# Editing a minibinder against a thiol-disulfide oxidoreductase

The target is a thiol-disulfide oxidoreductase from Pseudomonadota.

Target sequence: MIKVFYDGKCGICSKEINHYKKIAAKDIFAWIDITEVDGSVLNNENLDKIECLRMLHVKDIDNNLYKGIDAFILIWKQLPKWKILARLVNLPVIYSIFKILYNLFAKYRFKQIKYCNTDE

Starting binder sequence: QQISLAQIQRAAQDYQQYIQIIQQQVRRRGGGQSEEDEYLEQYLRYLRRLLQALERRGRNGQQAQRLYRQLQEYIRRIEQRLRRRRAAA

Predicted structure:
């Protein structure tokens, strides 16, 4: 199965992942909420929890690791209506734009969580 | 689509960890046995597809025969767990 390591407590991220769970074939993905499993699961996968909170991590059936926009592209390729989007985003210019936008979004989201926790 | 023996072996090695993941996630969300059974049925379908892919590839060699028996045993364990639960309900 394709292993998806996602943050179940992130409101925007969890809503998007829950949508993918509903439309995906039921036997393609292992959906792993990193906030609901023991730390031994992440250690066995050689993953860091803080990095998994920063951005989406996905491992394919060959155990290759994909992060951020690359992880979303892998998911979209498996979804019937979304694989056209995956083809478009794989174009070099479009990929670069989406990668930059996602990285800025992930930095902004993570900084807001960090600042909020630090101030409290 | 042709799946390699290495991919099948890797998937079979994940069995015990993924059973633990299903149980942990259901328990921590306060889910019941019916939610666990839904995850197990999804995993059972996946394992059956792996077994079919191995059959189409051919069972030649000791590695392929070992993986075939291992997948059959995993499928049998999940089927027995689901039958016991349905019989008790």
């Amino acid at each position: 199965m394709i292993k998806v390591f996602y943050d179940g407590k992130c409101g925007i991220c969890s809503k998007e992942i829950n949508h993918y769970k509903k439309i995906a074939a039921k036997d393609i993905f292992a959906w792993i909420d990193i906030t609901e499993v023991d730390g031994s699961v992440l250690n066995n996968e050689n993953l860091d929890k803080i990095e998994c909170l920063r951005m989406l991590h996905v491992k394919d059936i060959d155990n290759n690791l994909y992060k951020g926009i690359d992880a979303f592209i892998l998911i979209w390729k498996q979804l019937p209506k979304w694989k056209i989007l995956a083809r478009l985003v794989n174009l070099p210019v479009i990929y670069s734009i989406f990668k930059i936008l996602y990285n800025l979004f992930a930095k902004y989201r993570f900084k807001q969580i960090k600042y909020c926790n630090t101030d409290e | 689509q042709q799946i390699s023996l290495a991919q099948i072996q890797r998937a079979a090695q994940d069995y015990q960890q993924y059973i633990q993941i299903i149980q942990q996630q259901v328990r921590r969300r306060g889910g019941g046995q019916s939610e666990e059974d839904e995850y197990l049925e999804q995993y059972l379908r996946y394992l059956r597809r792996l077994l079919q892919a191995l059959e189409r590839r051919g069972r030649n060699g000791q590695q392929a025969q070992r993986l075939y028996r291992q997948l059959q045993e995993y499928i049998r364990r999940i089927e027995q767990r689901l039958r016991r639960r349905r019989a008790a309900a």

Nothing here is measured in a lab: the structures and the effects of the edits are all computed predictions.

## The surface of helix 1

Round 1 gives the binder arginine in place of Ala6 and leucine in place of Ala12. Under these edits, predicted affinity hardly moves. Both positions lie in helix 1, and neither engages the target steadily before or after. Elsewhere, binder Gln7 and Tyr18 stop packing against target Asp62 and Met1, respectively, at no apparent cost. The starting design remains the current lead.

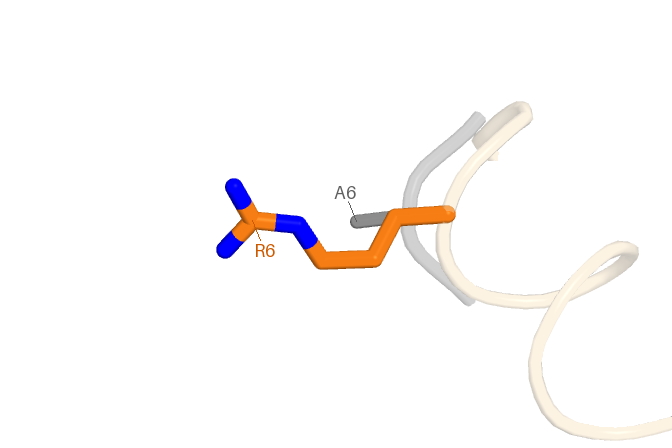
Arginine in place of binder Ala6, with the old side chain gray and the new one orange; target residues, blue in close-ups, are too distant to appear. Throughout, dashed lines are the polar contacts of just the one model drawn; only those that persist from model to model count as bonds in the text.

## The target's N-terminus and the face along helix 1

In round 2, lysines in place of binder Tyr46 and Arg49 are expected to weaken binding greatly. From helix 2, the tyrosine rests against target Met1 and hydrogen-bonds to its backbone, while the arginine forms a salt bridge with target Asp27. The variant cannot be placed reliably on the target. Lysine offers a positive charge, but probably replaces neither the phenol ring nor arginine's broad guanidinium group well.

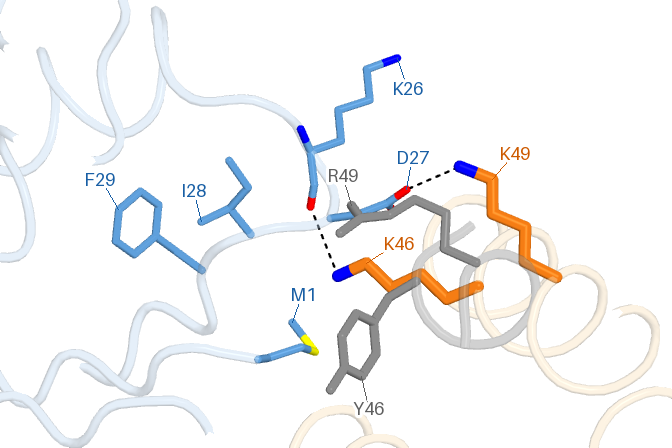
Lysines in place of binder Tyr46 and Arg49, near target Met1, Lys26 and Asp27.

When round 3 introduces asparagine in place of binder Gln17 and glutamine in place of Tyr43, the modelled complex is much weaker. Gln17 hydrogen-bonds to target Asn44 and Glu45, and binder Tyr43 lies against target Met1. A shorter amide or a missing ring could be responsible, but the new binding geometry is too uncertain to say.

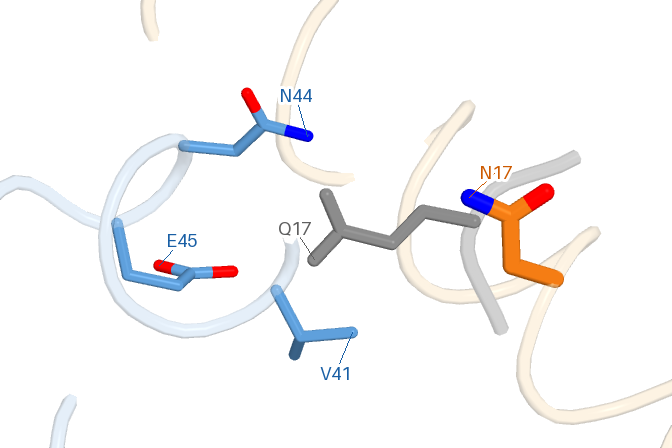
Asparagine in place of binder Gln17, beside target Val41, Asn44 and Glu45.

Under round 4's edits, isoleucine in place of binder Gln25 and arginine in place of Tyr46, computed affinity falls steeply. Gln25 hydrogen-bonds to the target backbone at Trp31 and Asp33 while touching Ile32 and Val37. No dependable arrangement emerges for the variant. Isoleucine's side chain cannot form those bonds, though removing the tyrosine from target Met1 may matter as much.

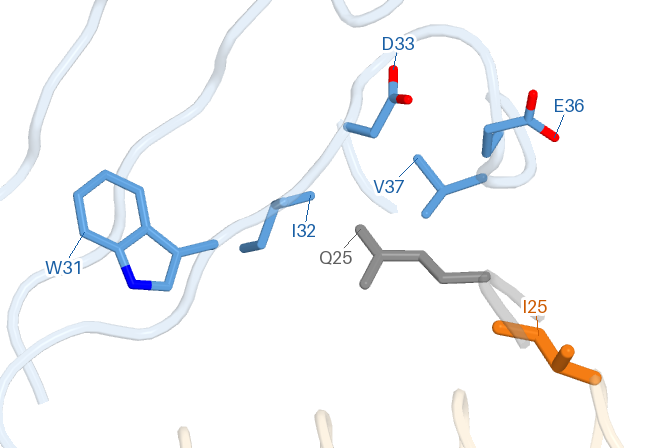
Isoleucine in place of binder Gln25, overlaid on the earlier pose near target Trp31, Ile32 and Asp33.

Round 5 puts isoleucine in place of binder Gln7 and phenylalanines in place of Tyr18 and Gln25, which is expected to weaken binding severely. Gln7 hydrogen-bonds to target Asp62, and the tyrosine contacts target Met1 and Ala30. The new contacts are unresolved, but each edit strips a polar group from helix 1, so lost hydrogen bonds at positions 7 and 25 are a plausible cost.

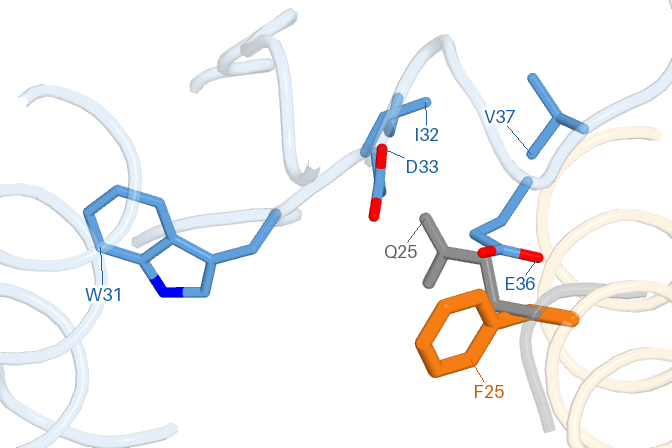
Phenylalanine in place of binder Gln25, superposed on the earlier pose by target Trp31, Asp33 and Val37.

With phenylalanine in place of binder Gln24 and tryptophan in place of Tyr46, round 6 gives a far weaker predicted complex. Gln24 hydrogen-bonds to both the backbone and side chain of target Asp38, which a phenyl ring cannot imitate. Tryptophan keeps position 46 aromatic but changes its size and donor geometry. The variant finds no well-defined seat, leaving both explanations open.

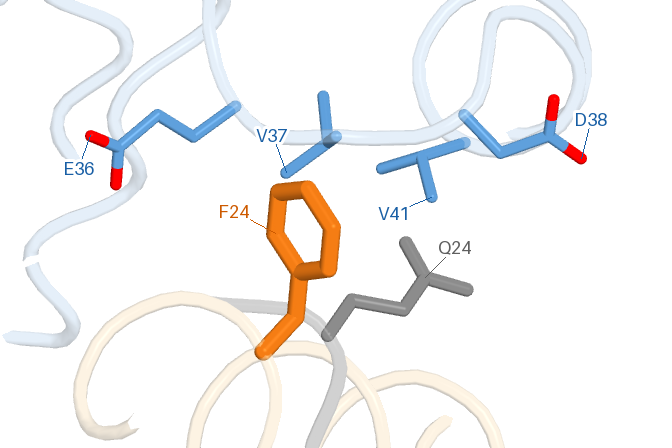
Phenylalanine in place of binder Gln24, near target Val37, Asp38 and Val41.

## Around target Asn44, Glu45 and Lys26

Round 7 tries leucine in place of binder Gln17 and methionine in place of Gln42, and predicted affinity moves downward. Leucine has no amide to offer target Asn44 and Glu45, which may explain the loss. Binder Gln42 leans on target Lys26, but the variant's placement is too doubtful to tell whether methionine does likewise.

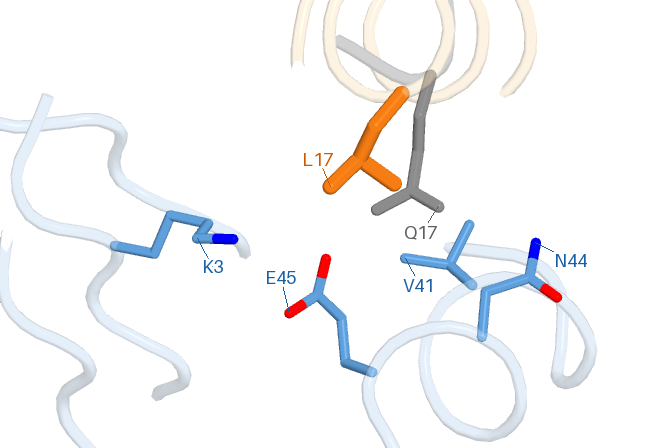
Leucine in place of binder Gln17, with target Lys3, Asn44 and Glu45.

Round 8 combines asparagine in place of binder Gln17, aspartate in place of Gln42 and arginine in place of Gln52, and is expected to improve binding. Asn17 keeps the hydrogen bonds to target Asn44 and Glu45. The aspartate still touches target Lys26, where its negative charge may help, although no salt bridge appears. The arginine has no consistent partner.

No single edit can take the credit, but the tolerance of Asn17 suggests that losing binder Tyr43 is the trouble in round 3. All three edits enter the current lead.

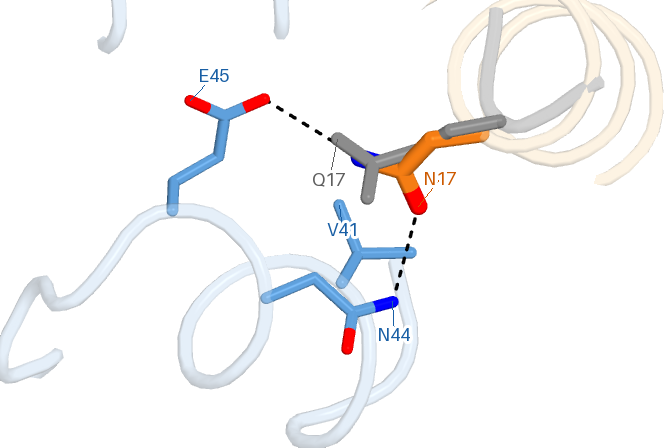
Asparagine in place of binder Gln17, facing target Val41, Asn44 and Glu45.

## The target's acidic loop and Asp62

Round 9 gives the binder leucines in place of Gln7 and Arg28, tyrosine in place of Arg29 and phenylalanine in place of Tyr46. The modelled complex is much weaker. In the current lead, Arg28 pairs with target Asp38, while Arg29 pairs with target Asp33 and hydrogen-bonds to target Tyr6. Removing both charges beside an acidic stretch is probably costly, though four edits and no trustworthy geometry prevent a firm assignment.

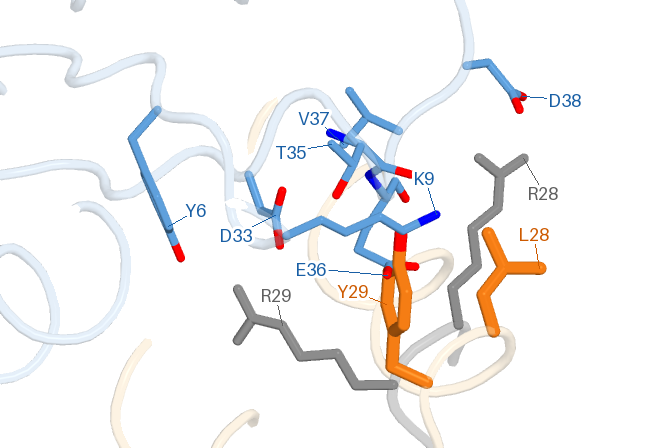
Tyrosine in place of binder Arg29 and leucine in place of Arg28, overlaid on the earlier pose near target Tyr6, Asp33 and Asp38.

Under tyrosine in place of binder Gln7 and isoleucine in place of Gln24, in round 10, computed affinity drops sharply. The glutamines hydrogen-bond to target Asp62 and Asp38, respectively, and where their replacements would sit is unclear. Isoleucine might suit nearby target Val37, but like phenylalanine it would leave the aspartate without its amide partner.

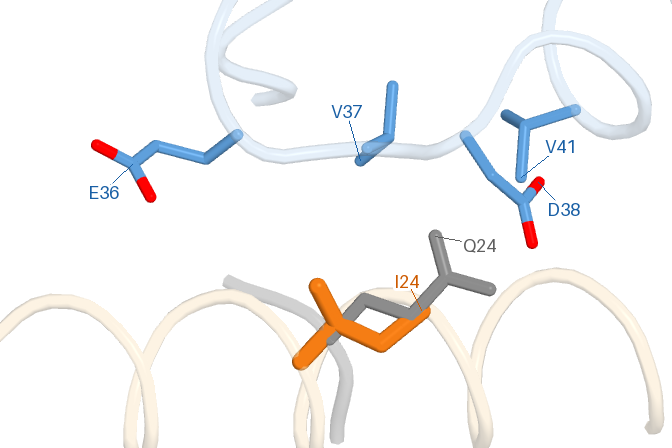
Isoleucine in place of binder Gln24, beside target Val37 and Asp38.

In round 11, asparagine in place of binder Arg10 and leucine in place of Gln20 are expected to strengthen binding. Position 10 trades a salt bridge with target Asp62 for glancing contact with Ile61, Asp62 and Asn63. Position 20, previously unengaged, now grazes target Val41.

Binder Asn17 also gains packing and a backbone hydrogen bond with that valine, and binder Asp14 settles against target Lys3. Helix 1 may therefore sit more snugly, through either edit or both. The pair is carried forward.

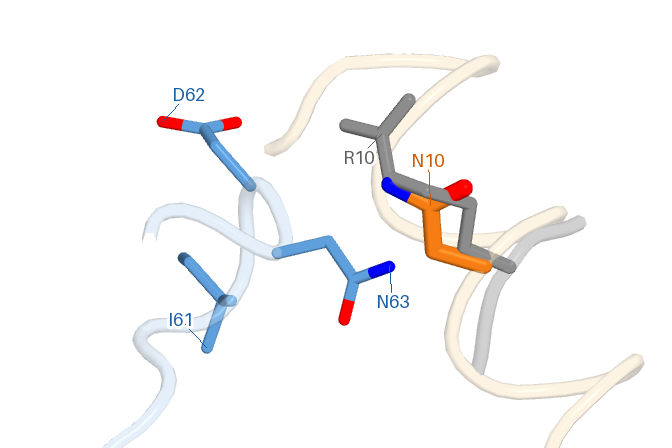
Asparagine in place of binder Arg10, near target Ile61, Asp62 and Asn63.

## The binder's periphery

When round 12 introduces serine in place of binder Gln1 and proline in place of Gln33, the predicted complex is tighter. Neither position, at the N-terminus and early in helix 2, has a lasting target contact in either design. Proline can suit the beginning of a helix, but the contacts do not explain the gain. Both edits are kept.

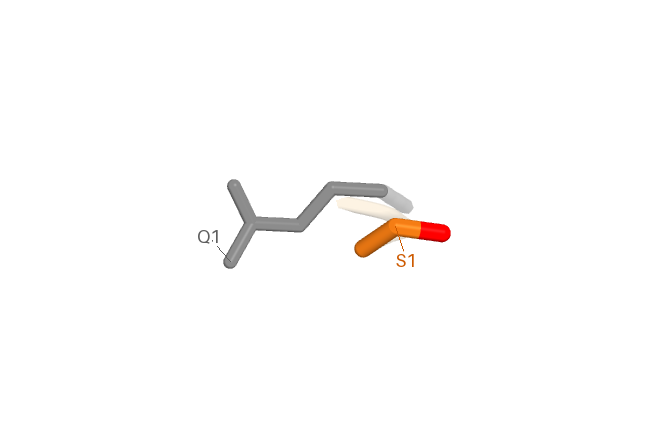
Serine in place of binder Gln1, with no target residue close enough to draw.

Round 13 brings proline in place of binder Gln2, threonine in place of Ser4, serine in place of Asp37 and asparagine in place of Arg85. Predicted affinity moves upward. These sites, in the opening loop and helices 2 and 3, hold no steady contact before or after, so the cause is again obscure. Binder Gln25 even gives up its bond to the target's Trp31 backbone and its packing on Ile32. All four edits join the current lead.

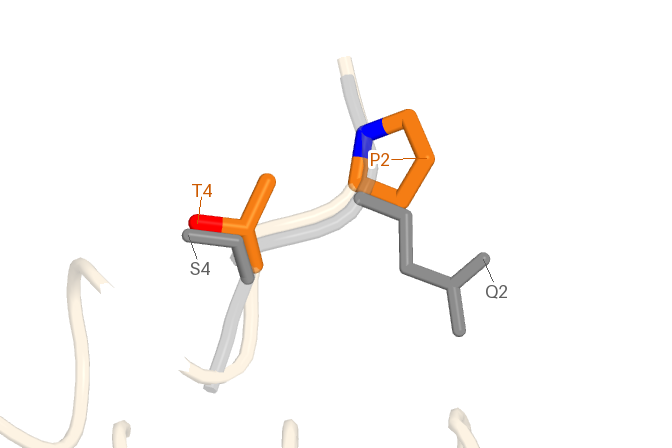
Proline in place of binder Gln2 and threonine in place of Ser4, with no target residue within drawing range.

## Target Asp38, Met1 and the interface margins

In round 14, asparagine in place of binder Gln24 and isoleucine in place of Tyr46 are expected to weaken binding. The shorter amide still bonds to the backbone of target Asp38 but no longer to its side chain. Isoleucine preserves packing against target Met1 and Asp27 without the hydrogen bond to Met1.

Binder Arg29 also loses its bond to target Tyr6, while binder Asp14 and Tyr18 gain packing. That extra contact apparently cannot make up for the missing hydrogen bonds.

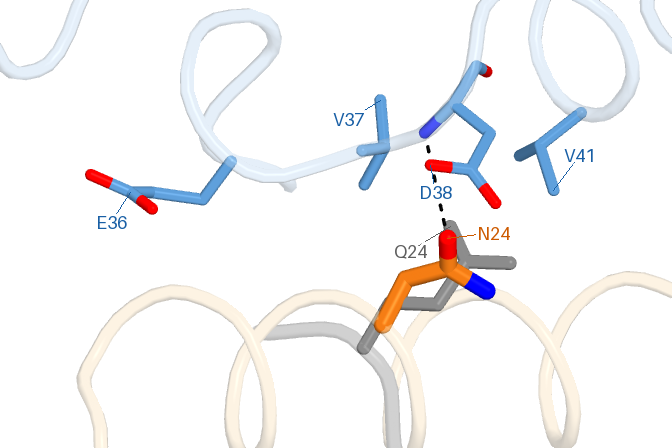
Asparagine in place of binder Gln24, alongside target Val37 and Asp38.

With aspartate in place of binder Ser37 and asparagine in place of Asp42, round 15 leaves the modelled complex essentially no different in strength. Position 37 stays unengaged, and Asn42 meets target Lys26 as the aspartate does. This argues against a strong need for negative charge at position 42. The current lead stands.

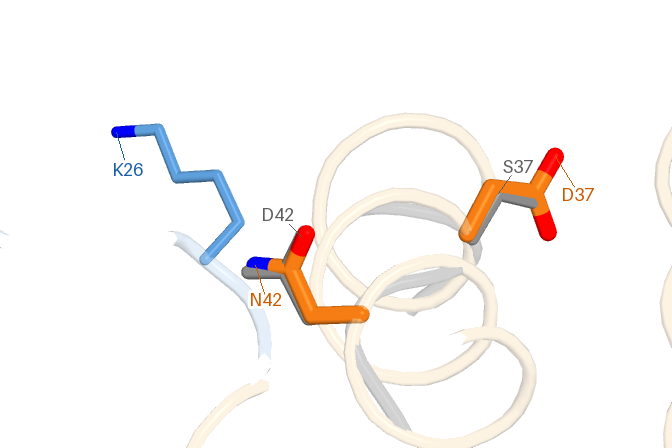
Asparagine in place of binder Asp42 and aspartate in place of Ser37, shown with target Lys26.

Under round 16's arginine in place of binder Ala6 and leucine in place of Glu73, computed affinity stays about level. Neither the old nor the new side chains, on helices 1 and 3, contact the target persistently, which fits the result. Neither edit is kept.

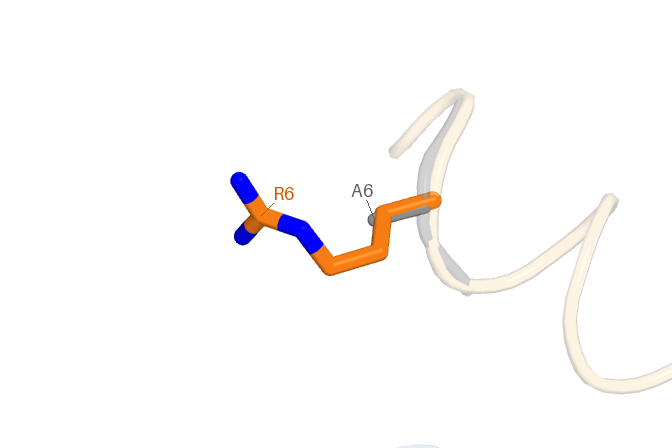
Arginine in place of binder Ala6, with no target residue near enough to show.

## The end of helix 1 and the acidic loop

In round 17, tryptophan in place of binder Tyr18 and leucine in place of Arg28 are expected to weaken binding greatly. The larger ring keeps contact with target Ala30 and adds Ile32. Leucine retains only packing on target Glu36, forfeiting the salt bridge to Asp38 and the hydrogen bond to the Val37 backbone. Binder Arg29 also switches its salt bridge from target Asp33 to Glu36. Disruption of this network seems the likelier cause, although tryptophan is not tested alone.

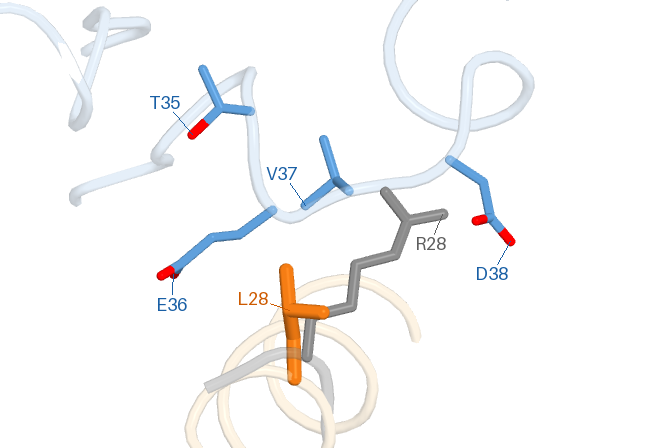
Leucine in place of binder Arg28, near target Glu36, Val37 and Asp38.

When round 18 introduces asparagine in place of binder Gln24 and methionine in place of Arg29, the predicted complex is far weaker. Asparagine now only skims the target around Asp38. Methionine keeps none of arginine's contacts with target Tyr6, Asp33 and Glu36, and binder Arg28 stops packing against target Val37. The loss exceeds that in round 14, which shares Asn24, suggesting that Arg29 helps hold this end of the helix down.

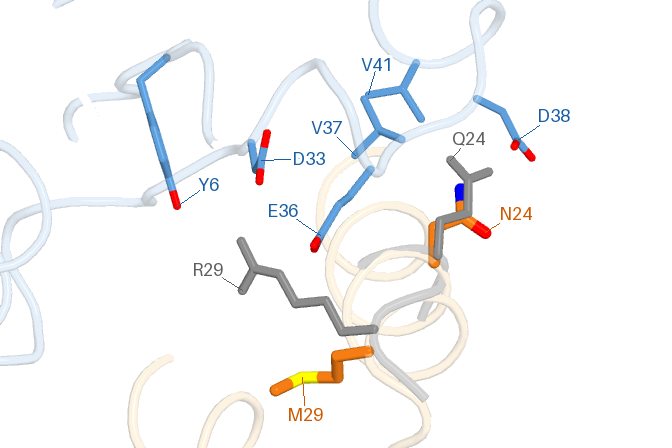
Asparagine in place of binder Gln24 and methionine in place of Arg29, with target Tyr6, Asp33 and Asp38.

Round 19 puts alanine in place of binder Asn17, histidine in place of Gln24, arginine in place of Gln25 and tyrosine in place of Arg45. Modelled affinity falls a long way. The three amides hydrogen-bond to the target at sites from Asp33 to Glu45, and binder Arg45 rests on target Asp27. No clear binding mode remains, plausibly because so much of that network changes at once.

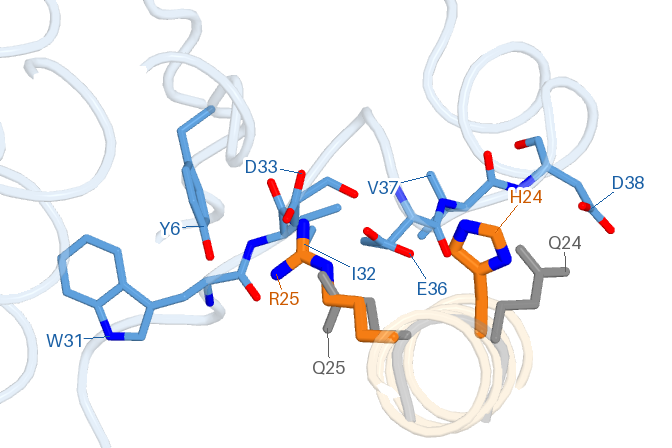
Histidine in place of binder Gln24 and arginine in place of Gln25, laid over the earlier pose near target Asp33, Val37 and Asp38.

## The whole interface

The best design is the one from round 13, with a confidently modelled interface and much stronger predicted binding than the start. It carries the edits of rounds 8, 11, 12 and 13.

Final binder sequence: SPITLAQIQNAAQDYQNYILIIQQQVRRRGGGPSEESEYLEDYLRYLRRLLRALERRGRNGQQAQRLYRQLQEYIRRIEQRLRRNRAAA

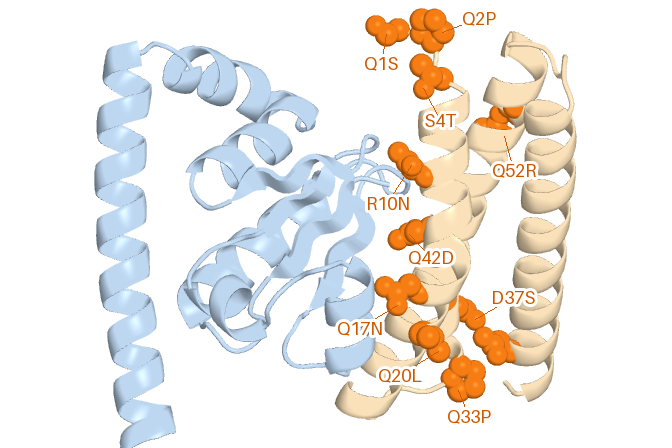
The final complex, with the target pale blue, the binder pale orange and side chains that differ from the start as orange spheres.

The predictions favor a largely polar helix 1 laid along the target's acidic loop. Binder Gln24 and Gln25 supply long amides for target Asp38 and the Asp33 backbone, while binder Arg28 and Arg29 pair with the same aspartates. Binder Ile21, never edited, provides hydrophobic contact with target Ile32, Val37 and Val41, and binder Tyr18 covers target Ala30.

Earlier in the helix, the favored design uses binder Gln7 to bond with target Asp62, Asn10 to reach the target's Ile61 backbone, and Asp14 to pair with target Lys3. An amide at binder position 17 serves target Asn44 and Glu45. On helix 2, the models favor tyrosines at 43 and 46 against target Met1 and arginines at 45 and 49 against target Asp27, while position 42 accepts aspartate or asparagine.

Because every round combines edits, these individual preferences are inferences, and some predicted gains arise away from the interface. Overall, the predictions favor keeping the central polar contacts and varying their surroundings. They disfavor replacing interface amides with hydrophobic or bulky groups, shortening binder Gln24, neutralizing Arg28 or Arg29, and giving up Tyr46.